# A nanobody against the ribonuclease VapC

The target, VapC from an Acidimicrobiia bacterium: MILADTSAWMEYDRGTDSPAHRKLVELIAEGGQNVAVTEPVLMEVLGGANDDQNHQRLYNLLTSLSWLAMNPAADFEGAARINRVCRTSGVAAPGYIVCMIANIAMRTESEILTADQDFHRVAELFPLKFAAMP

The starting binder, a 122-residue nanobody: QVQLVESGGGSVQAGGSLRLSCAASGSISDILAMGWYRQAPGKQRELVAAILDNGSTIYADFVKGRFTISRDNAKNTVYLQMNSLKPEDTAVYYCKAWVSLEGRIPGGEDYWGQGTQVTVSS

Folding the sequences together gives this model.
């Protein structure tokens, strides 16, 4: 499964013609089951909405895709571990939301689709995999 | 319930043009994407073009440069302008809409039109 993070959705929503934007267009045109969302991604994307109409549009889009449900026990603990290991190993630690999304992707054996370099810092120390982009 | 109504199909000589229309109606929270697919006899249904809710477009390699997809959001209608038509474009053209359905996760559903025939003569 491909898990698209917040940065990929921002590229899509803005229509930037970036690799992440183009990949999301392809996945959605093939069918909404080919890309997934998770609770932390939904929260961050909705938090960036400018008004209630934009919030509702983004909500409808993201909740219509495949869903990788957060596991609170596993994913809060996993995010904490990723952050700590990065910090204590000399890698600039990503924020906790990035760490949680990364933990969800690894736990669900999913590939990350992202425009955020923070995930590549996690991948220096953890077996995080990335979706191919055009 | 969502209904899709295609129009604009017909017969044309090679090199000619047609404009297809597809109007969506019914119980719609949001149209996430609309597009055109085609099926020639003995072949699988294939994507022609799609337009997404953010205005992004995608075209199949075989129609790039000849066809243009557009959308009128006020009318929930998608158009396919088909120029420089070839006999190989002869097929039934189907409209597809990917629609958000309120109260579901995942809440998206695909809807298909009944199709419109396009015939391109040599």
């Amino acid at each position: 499964m491909i898990l698209a993070d917040t940065s990929a959705w921002m590229e899509y929503d803005r229509g930037t013609d970036s690799p992440a934007h183009r990949k999301l267009v392809e996945l959605i045109a093939e069918g909404g089951q080919n890309v997934a969302v998770t609770e932390p991604v939904l929260m961050e994307v909705l938090g960036g909405a400018n008004d209630d109409q934009n919030h509702q549009r983004l909500y409808n889009l993201l909740t219509s895709l495949s869903w990788l449900a957060m596991n609170p026990a596993a994913d809060f603990e996993g995010a904490a571990r990723i952050n700590r290991v990065c910090r204590t190993s000399g890698v600039a630690a990503p924020g906790y939301i990035v760490c949680m999304i990364a933990n969800i992707a690894m736990r669900t054996e999913s590939e990350i689709l992202t425009a955020d370099q923070d995930f590549h810092r996690v991948a220096e120390l953890f077996p995080l995999k990335f979706a191919a982009m055009p | 319930q969502v209904q899709l109504v295609e129009s604009g199909g017909g017969s044309v000589q090679a090199g000619g043009s047609l404009r297809l229309s597809c109007a969506a109606s019914g119980s719609i929270s949001d149209i996430l994407a609309m597009g055109w697919y085609r099926q020639a006899p003995g072949k699988q249904r294939e994507l022609v073009a799609a337009i997404l809710d953010n205005g992004s477009t995608i075209y199949a390699d075989f129609v790039k440069g000849r066809f243009t997809i557009s959308r009128d959001n006020a009318k929930n209608t998608v158009y396919l302008q088909m120029n420089s038509l070839k006999p190989e474009d002869t097929a039934v053209y189907y409209c597809k809409a990917w629609v958000s359905l309120e109260g579901r996760i995942p809440g998206g559903e695909d809807y298909w039109g009944q199709g419109t025939q396009v015939t391109v003569s040599s």

## The site

The site is largely helical. The binder's CDR2 lies against target Y12 and the stretch from H21 to I28, while CDR1 and CDR3 meet the stretch from N60 to W67. Binder D53 forms a salt bridge with target R57, and binder W98 spans target I28, L61, S64 and L65.

All structures and outcomes here are computed, and none comes from an assay. Each design is built on and compared with the best so far, called the incumbent. Numbering runs sequentially along each chain, without an antibody scheme, and substitutions are always in the binder.

## The hydrophobic centre and the CDR3 edge

L32E in CDR1 with L52F in CDR2 probably leaves the binder holding the target far less tightly. In the starting design, L32 rests on target L61, and L52 on target Y12, V25 and I28. The variant has no reliable pose. A carboxylate against leucine and a ring in a tight space are both plausible liabilities. Neither substitution is kept.

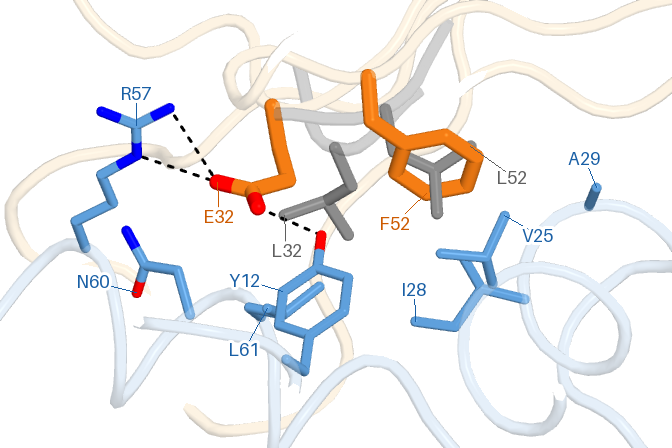
L32E and L52F near target Y12, V25, I28 and L61, with old side chains gray, new ones orange and target residues blue. Only one of the repeated predictions is pictured each time, with dashes for its possible hydrogen bonds; only those that persist from model to model count as bonds in the text.

For I105T in CDR3, the computed outcome is negative for binding. I105 lies against target T63 and W67, and the smaller, more polar threonine offers less hydrophobic surface there. The variant cannot be placed with confidence, so that explanation is tentative. The starting design remains the incumbent.

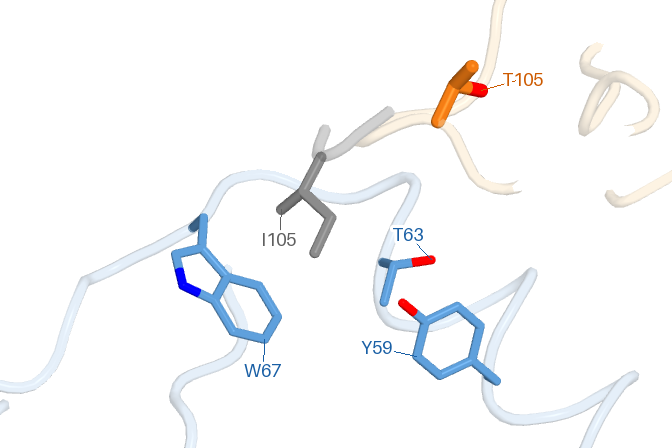
I105T, laid onto the earlier pose, with target Y59, T63 and W67.

With D53N and N54Y in CDR2, predicted affinity goes down. D53 has its salt bridge and a hydrogen bond to target Y12, while N54 touches Y12 and bonds to its backbone. No dependable pose emerges. The lost charge or the added bulk could be responsible, and both substitutions are dropped.

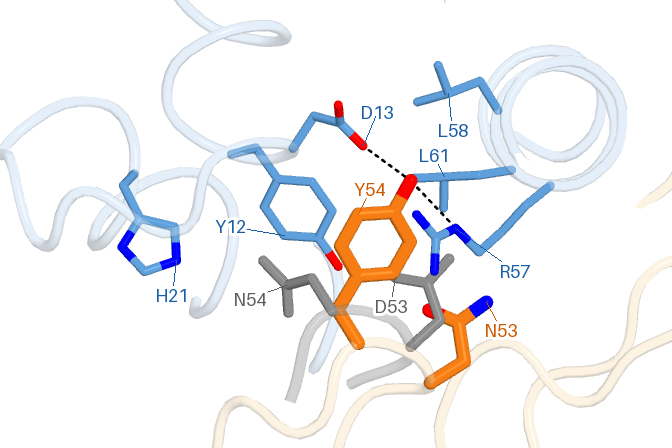
D53N and N54Y beside target Y12, D13, H21 and R57.

Assessed alone, L52V is predicted to outperform the incumbent. Valine retains leucine's contacts with target Y12, V25 and I28 and adds A29. Elsewhere, binder A33 meets target I28, and binder K96 and W98 form hydrogen bonds to the backbone of target E30 and G31, respectively. The shorter side chain seems to let the surfaces settle closer. This design becomes the incumbent.

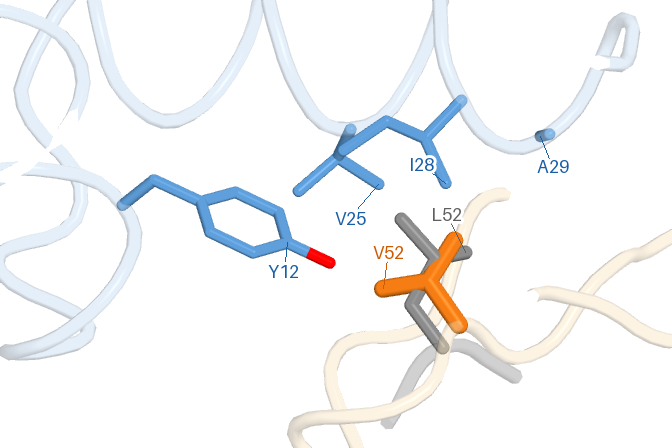
L52V among target Y12, V25, I28 and A29.

Per the model, S29P with A33D, both in CDR1, probably lowers affinity sharply. S29 only grazes target N60, whereas A33 sits against target I28. The variant's position is uncertain. Aspartate may bury a charge on a hydrophobic surface, and proline may distort the loop. Neither is retained.

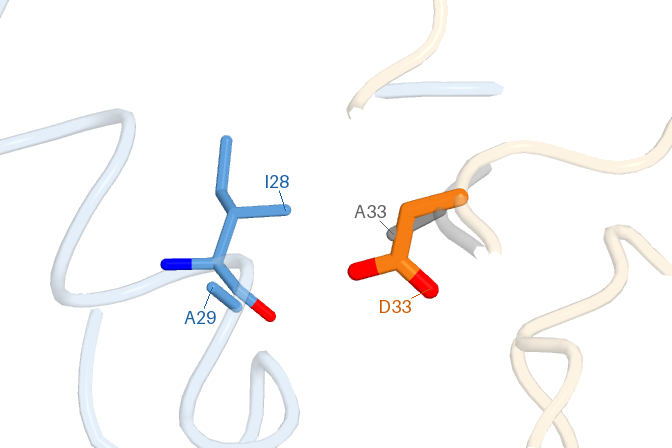
A33D beside target I28 and A29.

L32F with I105T probably makes binding tighter. Where L32 meets only target L61, the broader phenylalanine also covers N60 and S64. T105 gives up isoleucine's contact with target T63 and merely brushes N60, and the backbone hydrogen bonds from binder G107 and G108 to target T63 and S64 disappear. The ring is the likelier source of the gain, since I105T alone is unfavorable in the starting design, but L32F is never tried alone. Both substitutions enter the incumbent.

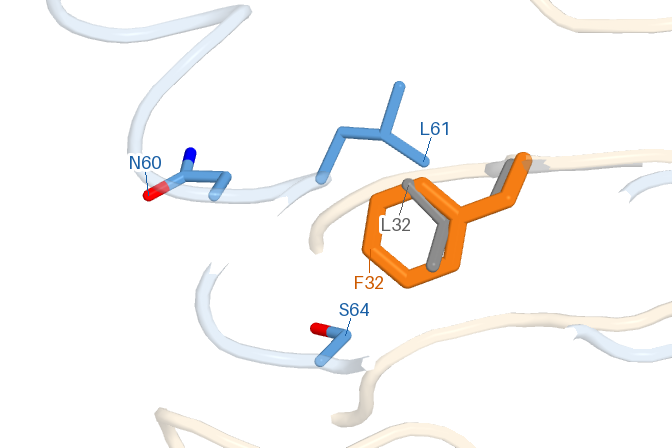
L32F with target N60, L61 and S64.

## The flanks at E26 and N60

The computed effect of I58Y in CDR2 with G108A in CDR3 is positive for binding. I58 contacts target V25 and E26, and tyrosine shifts this footprint to E26 and A29. Binder L47, in the framework, and A50 also close onto target A29, and binder D53 nestles against target Y12. Position 108 scarcely meets target S64 before or after. The contacts suggest that a flat ring suits this helix face, though the two effects are not separated. Both substitutions are carried forward.

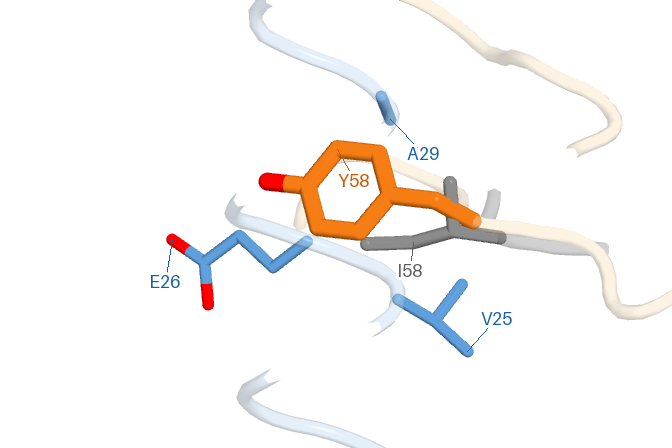
I58Y along target V25, E26 and A29.

With D30R and F32L in CDR1, predicted affinity stays about level. Arginine trades the hydrogen bond from D30 to target N60 for packing against R57 and N60, while leucine keeps target L61 but loses N60. Binder R104 gains a hold on target Y59, and binder L47 reaches target E30. Against this, binder K96 loses its backbone partner, and binder D53 and W98 lose some packing. Gains and losses may cancel, and the incumbent stands.

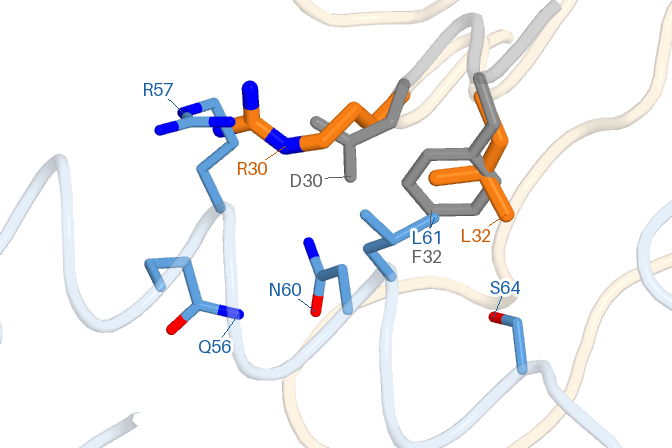
D30R and F32L near target R57, N60, L61 and S64.

F32N in CDR1 with S56K in CDR2 is predicted to underperform the incumbent by a wide margin. F32 covers target N60 and L61, while S56 hydrogen-bonds to target H21 and touches V25. No trustworthy pose is found. Asparagine offers leucine little hydrophobic surface, and lysine may be too long for serine's niche. Both are discarded.

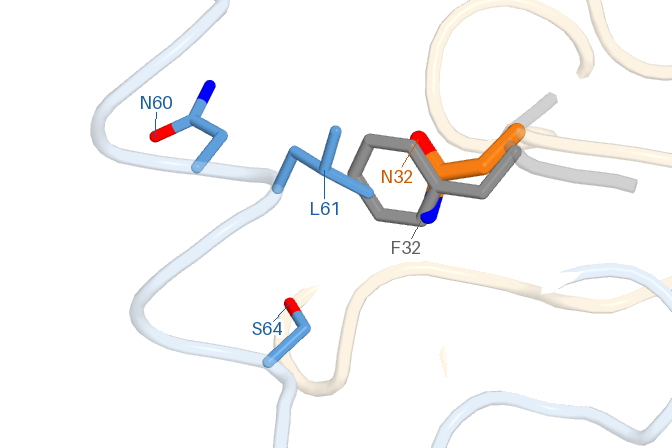
F32N, laid onto the earlier pose, with target N60, L61 and S64.

According to the model, D30Y in CDR1 with N54T in CDR2 probably boosts affinity. Tyrosine exchanges aspartate's hydrogen bond to target N60 for broad contact with Q56, R57 and N60, as a ring can lie along such polar side chains. T54 still touches target Y12 but lacks asparagine's bond to its backbone. The backbone of binder A108 gains a hydrogen bond to target S64. Added packing appears to outweigh the lost bonds, and the pair joins the incumbent with the credit undivided.

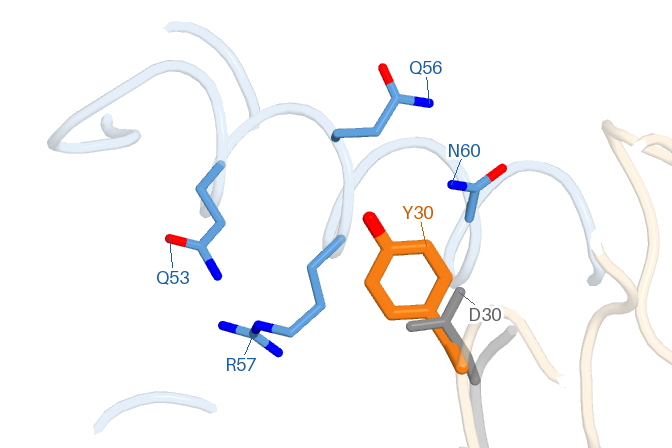
D30Y against target Q53, Q56, R57 and N60.

## Between Y12 and R57

D53S in CDR2 probably leaves binding far weaker. Aspartate lies against target Y12, accepts a hydrogen bond from it and pairs with target R57, whereas the short, neutral serine hardly reaches Y12. Binder L47 gains target E30, but binder Y30, V52 and A108 each lose contact elsewhere. With only one substitution made, the loss traces to position 53, and D53 stays.

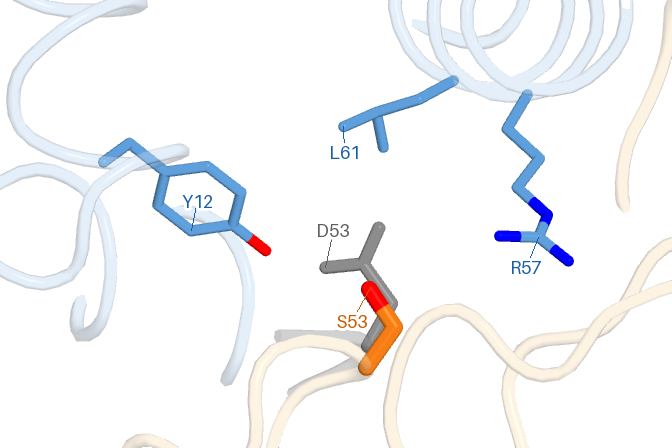
D53S near target Y12, R57 and L61.

For D53L, the computed outcome is strongly negative for binding. Leucine roughly resembles aspartate in shape but can form neither the hydrogen bond to target Y12 nor the salt bridge to R57, and no credible pose results. Together with the serine and asparagine designs, this suggests that the carboxylate itself matters. The incumbent is unchanged.

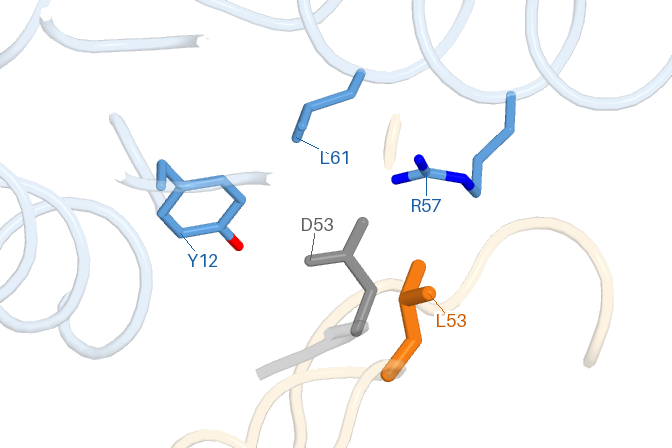
D53L, laid onto the earlier pose, with target Y12, R57 and L61.

## Along the two helical stretches

With A33I in CDR1 and Y58K in CDR2, predicted affinity falls steeply. Isoleucine touches target I28, just as alanine does. Lysine gives up tyrosine's packing against target E26 and A29 and only skims V25 and E26, with no salt bridge despite the nearby acid. Binder Y37 gains a hydrogen bond to the backbone of target A29, but binder L47 and A50 lose that residue, and binder Y30 loses target N60. Extra bulk at 33 may hold the surfaces apart, or the missing ring may be the cause. Neither substitution is kept.

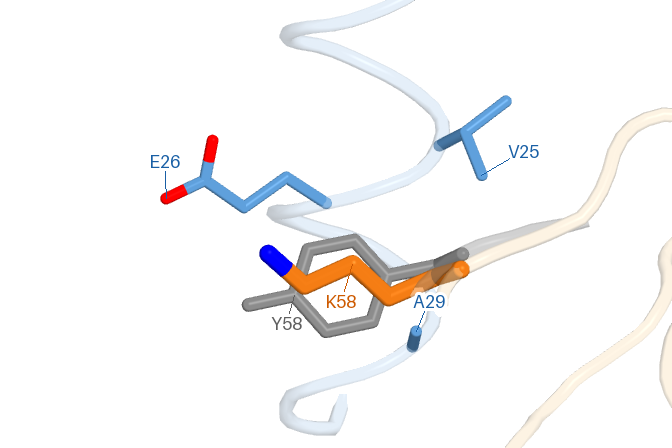
Y58K beside target V25, E26 and A29.

On assessment, F32Y in CDR1 with S56A in CDR2 is expected to underperform the incumbent. Y32 keeps target L61 and bonds to the backbone of R57, but loses N60. A56 keeps target V25 but has no hydroxyl for H21. Binder L47 gains target E30, while binder Y30, A33 and V52 each lose packing. The new hydrogen bond apparently does not repay these losses, and the incumbent stays.

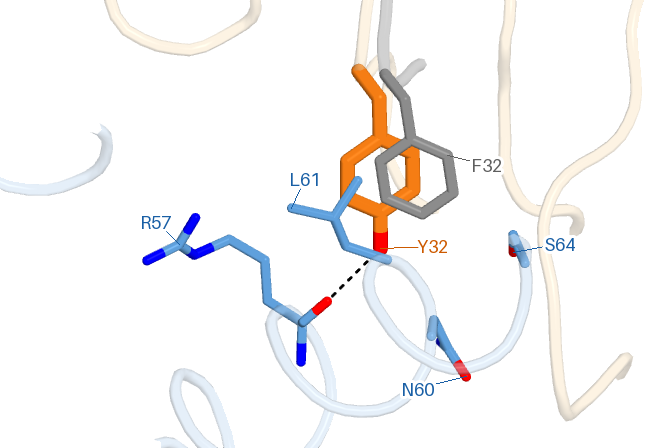
F32Y with target R57, N60, L61 and S64.

Per the model, V52I with S56T in CDR2 probably lowers affinity greatly. Isoleucine meets the same target residues as valine: Y12, V25, I28 and A29. Threonine keeps target V25 but, despite its hydroxyl, loses the bond to H21, and binder Y30 slips off target N60. These changes hardly explain so large a drop, though crowding by the added carbons is possible. Both substitutions are dropped.

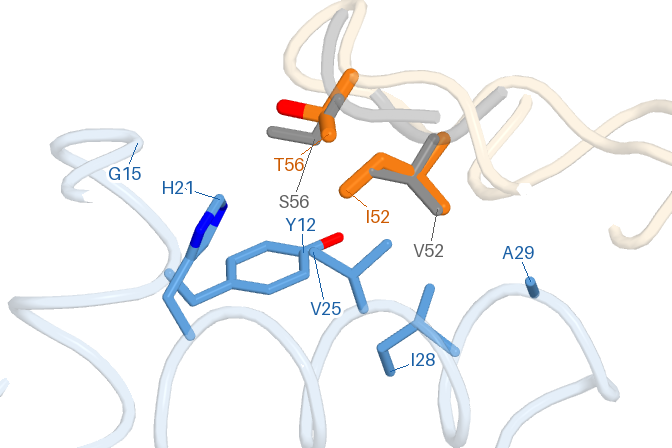
V52I and S56T among target Y12, H21, V25, I28 and A29.

Y30Q in CDR1 with Y58H in CDR2 probably leaves binding about as tight as before. Glutamine loses tyrosine's contact with target Q56, but lies along R57 and hydrogen-bonds to its backbone and to N60. Histidine preserves the ring contacts with target E26 and A29. Binder F32 gains target S64, while binder L47 loses target A29 and binder A108 loses its hydrogen bond. Both positions appear to tolerate alternatives, but the incumbent keeps its tyrosines.

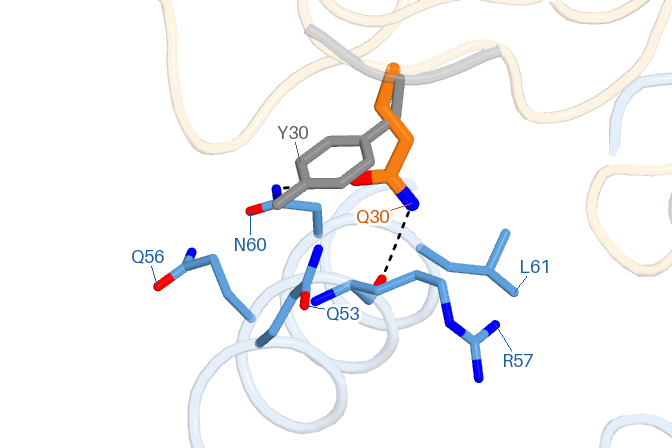
Y30Q near target Q56, R57, N60 and L61.

The computed effect of A50W with T54G in CDR2 is heavily negative for binding. Where alanine touches target A29, tryptophan contacts V25 and I28 and hydrogen-bonds to Y12. Glycine loses threonine's contact with target Y12 and barely reaches R57. The whole pose shifts: binder D53 comes close to the like charge of target D13, binder Y30 leaves target R57 and N60, and binder A33 leaves target I28. The large indole plausibly forces the move, though a loosened loop could contribute. Neither substitution is adopted.

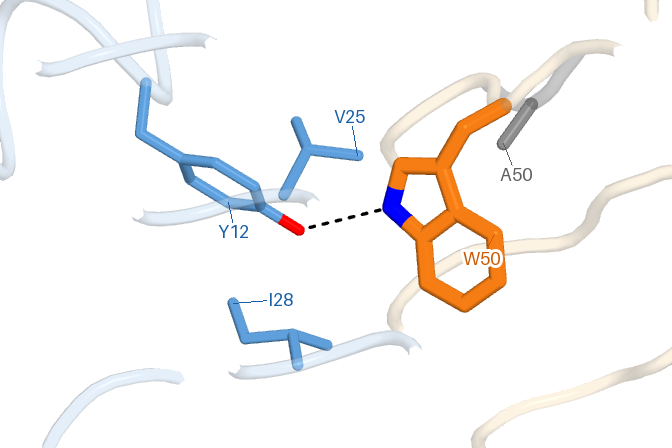
A50W with target Y12, V25 and I28, the old binder laid onto the new pose.

## What the target wants

The best design carries D30Y, L32F, L52V, N54T, I58Y, I105T and G108A. It has a confidently modelled interface and is predicted to bind far better than the starting design.

Its sequence: QVQLVESGGGSVQAGGSLRLSCAASGSISYIFAMGWYRQAPGKQRELVAAIVDTGSTYYADFVKGRFTISRDNAKNTVYLQMNSLKPEDTAVYYCKAWVSLEGRTPGAEDYWGQGTQVTVSS

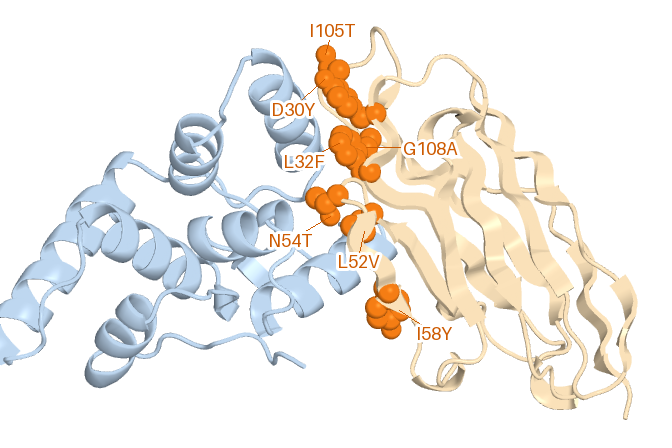
The whole final complex, with the target pale blue, the binder pale orange and side chains that differ from the start as orange spheres.

The predictions favor a compact binder centre. The clearest evidence, from single substitutions, supports valine over leucine at 52, against target Y12, V25, I28 and A29, and aspartate at 53, between target Y12 and R57. Paired substitutions suggest keeping alanine at 33 and 50, and serine at 56 for its hydrogen bond to target H21. Binder W98 and K96 also carry the modelled interface, though neither is varied.

Around that centre, the predictions favor broader side chains: phenylalanine at 32 over target L61, tyrosine at 58 over target E26 and A29, and tyrosine at 30 along target Q56, R57 and N60. Leucine at 32 paired with arginine at 30, or histidine at 58 paired with glutamine at 30, does about as well. T54, T105 and A108 are retained without evidence of individual benefit.

The predictions argue against removing the carboxylate at 53. Less certainly, because these substitutions come in pairs, they disfavor extra bulk at 33, 50, 52 or 56, charged or small polar side chains facing target I28 and L61, and lysine in place of the ring at 58.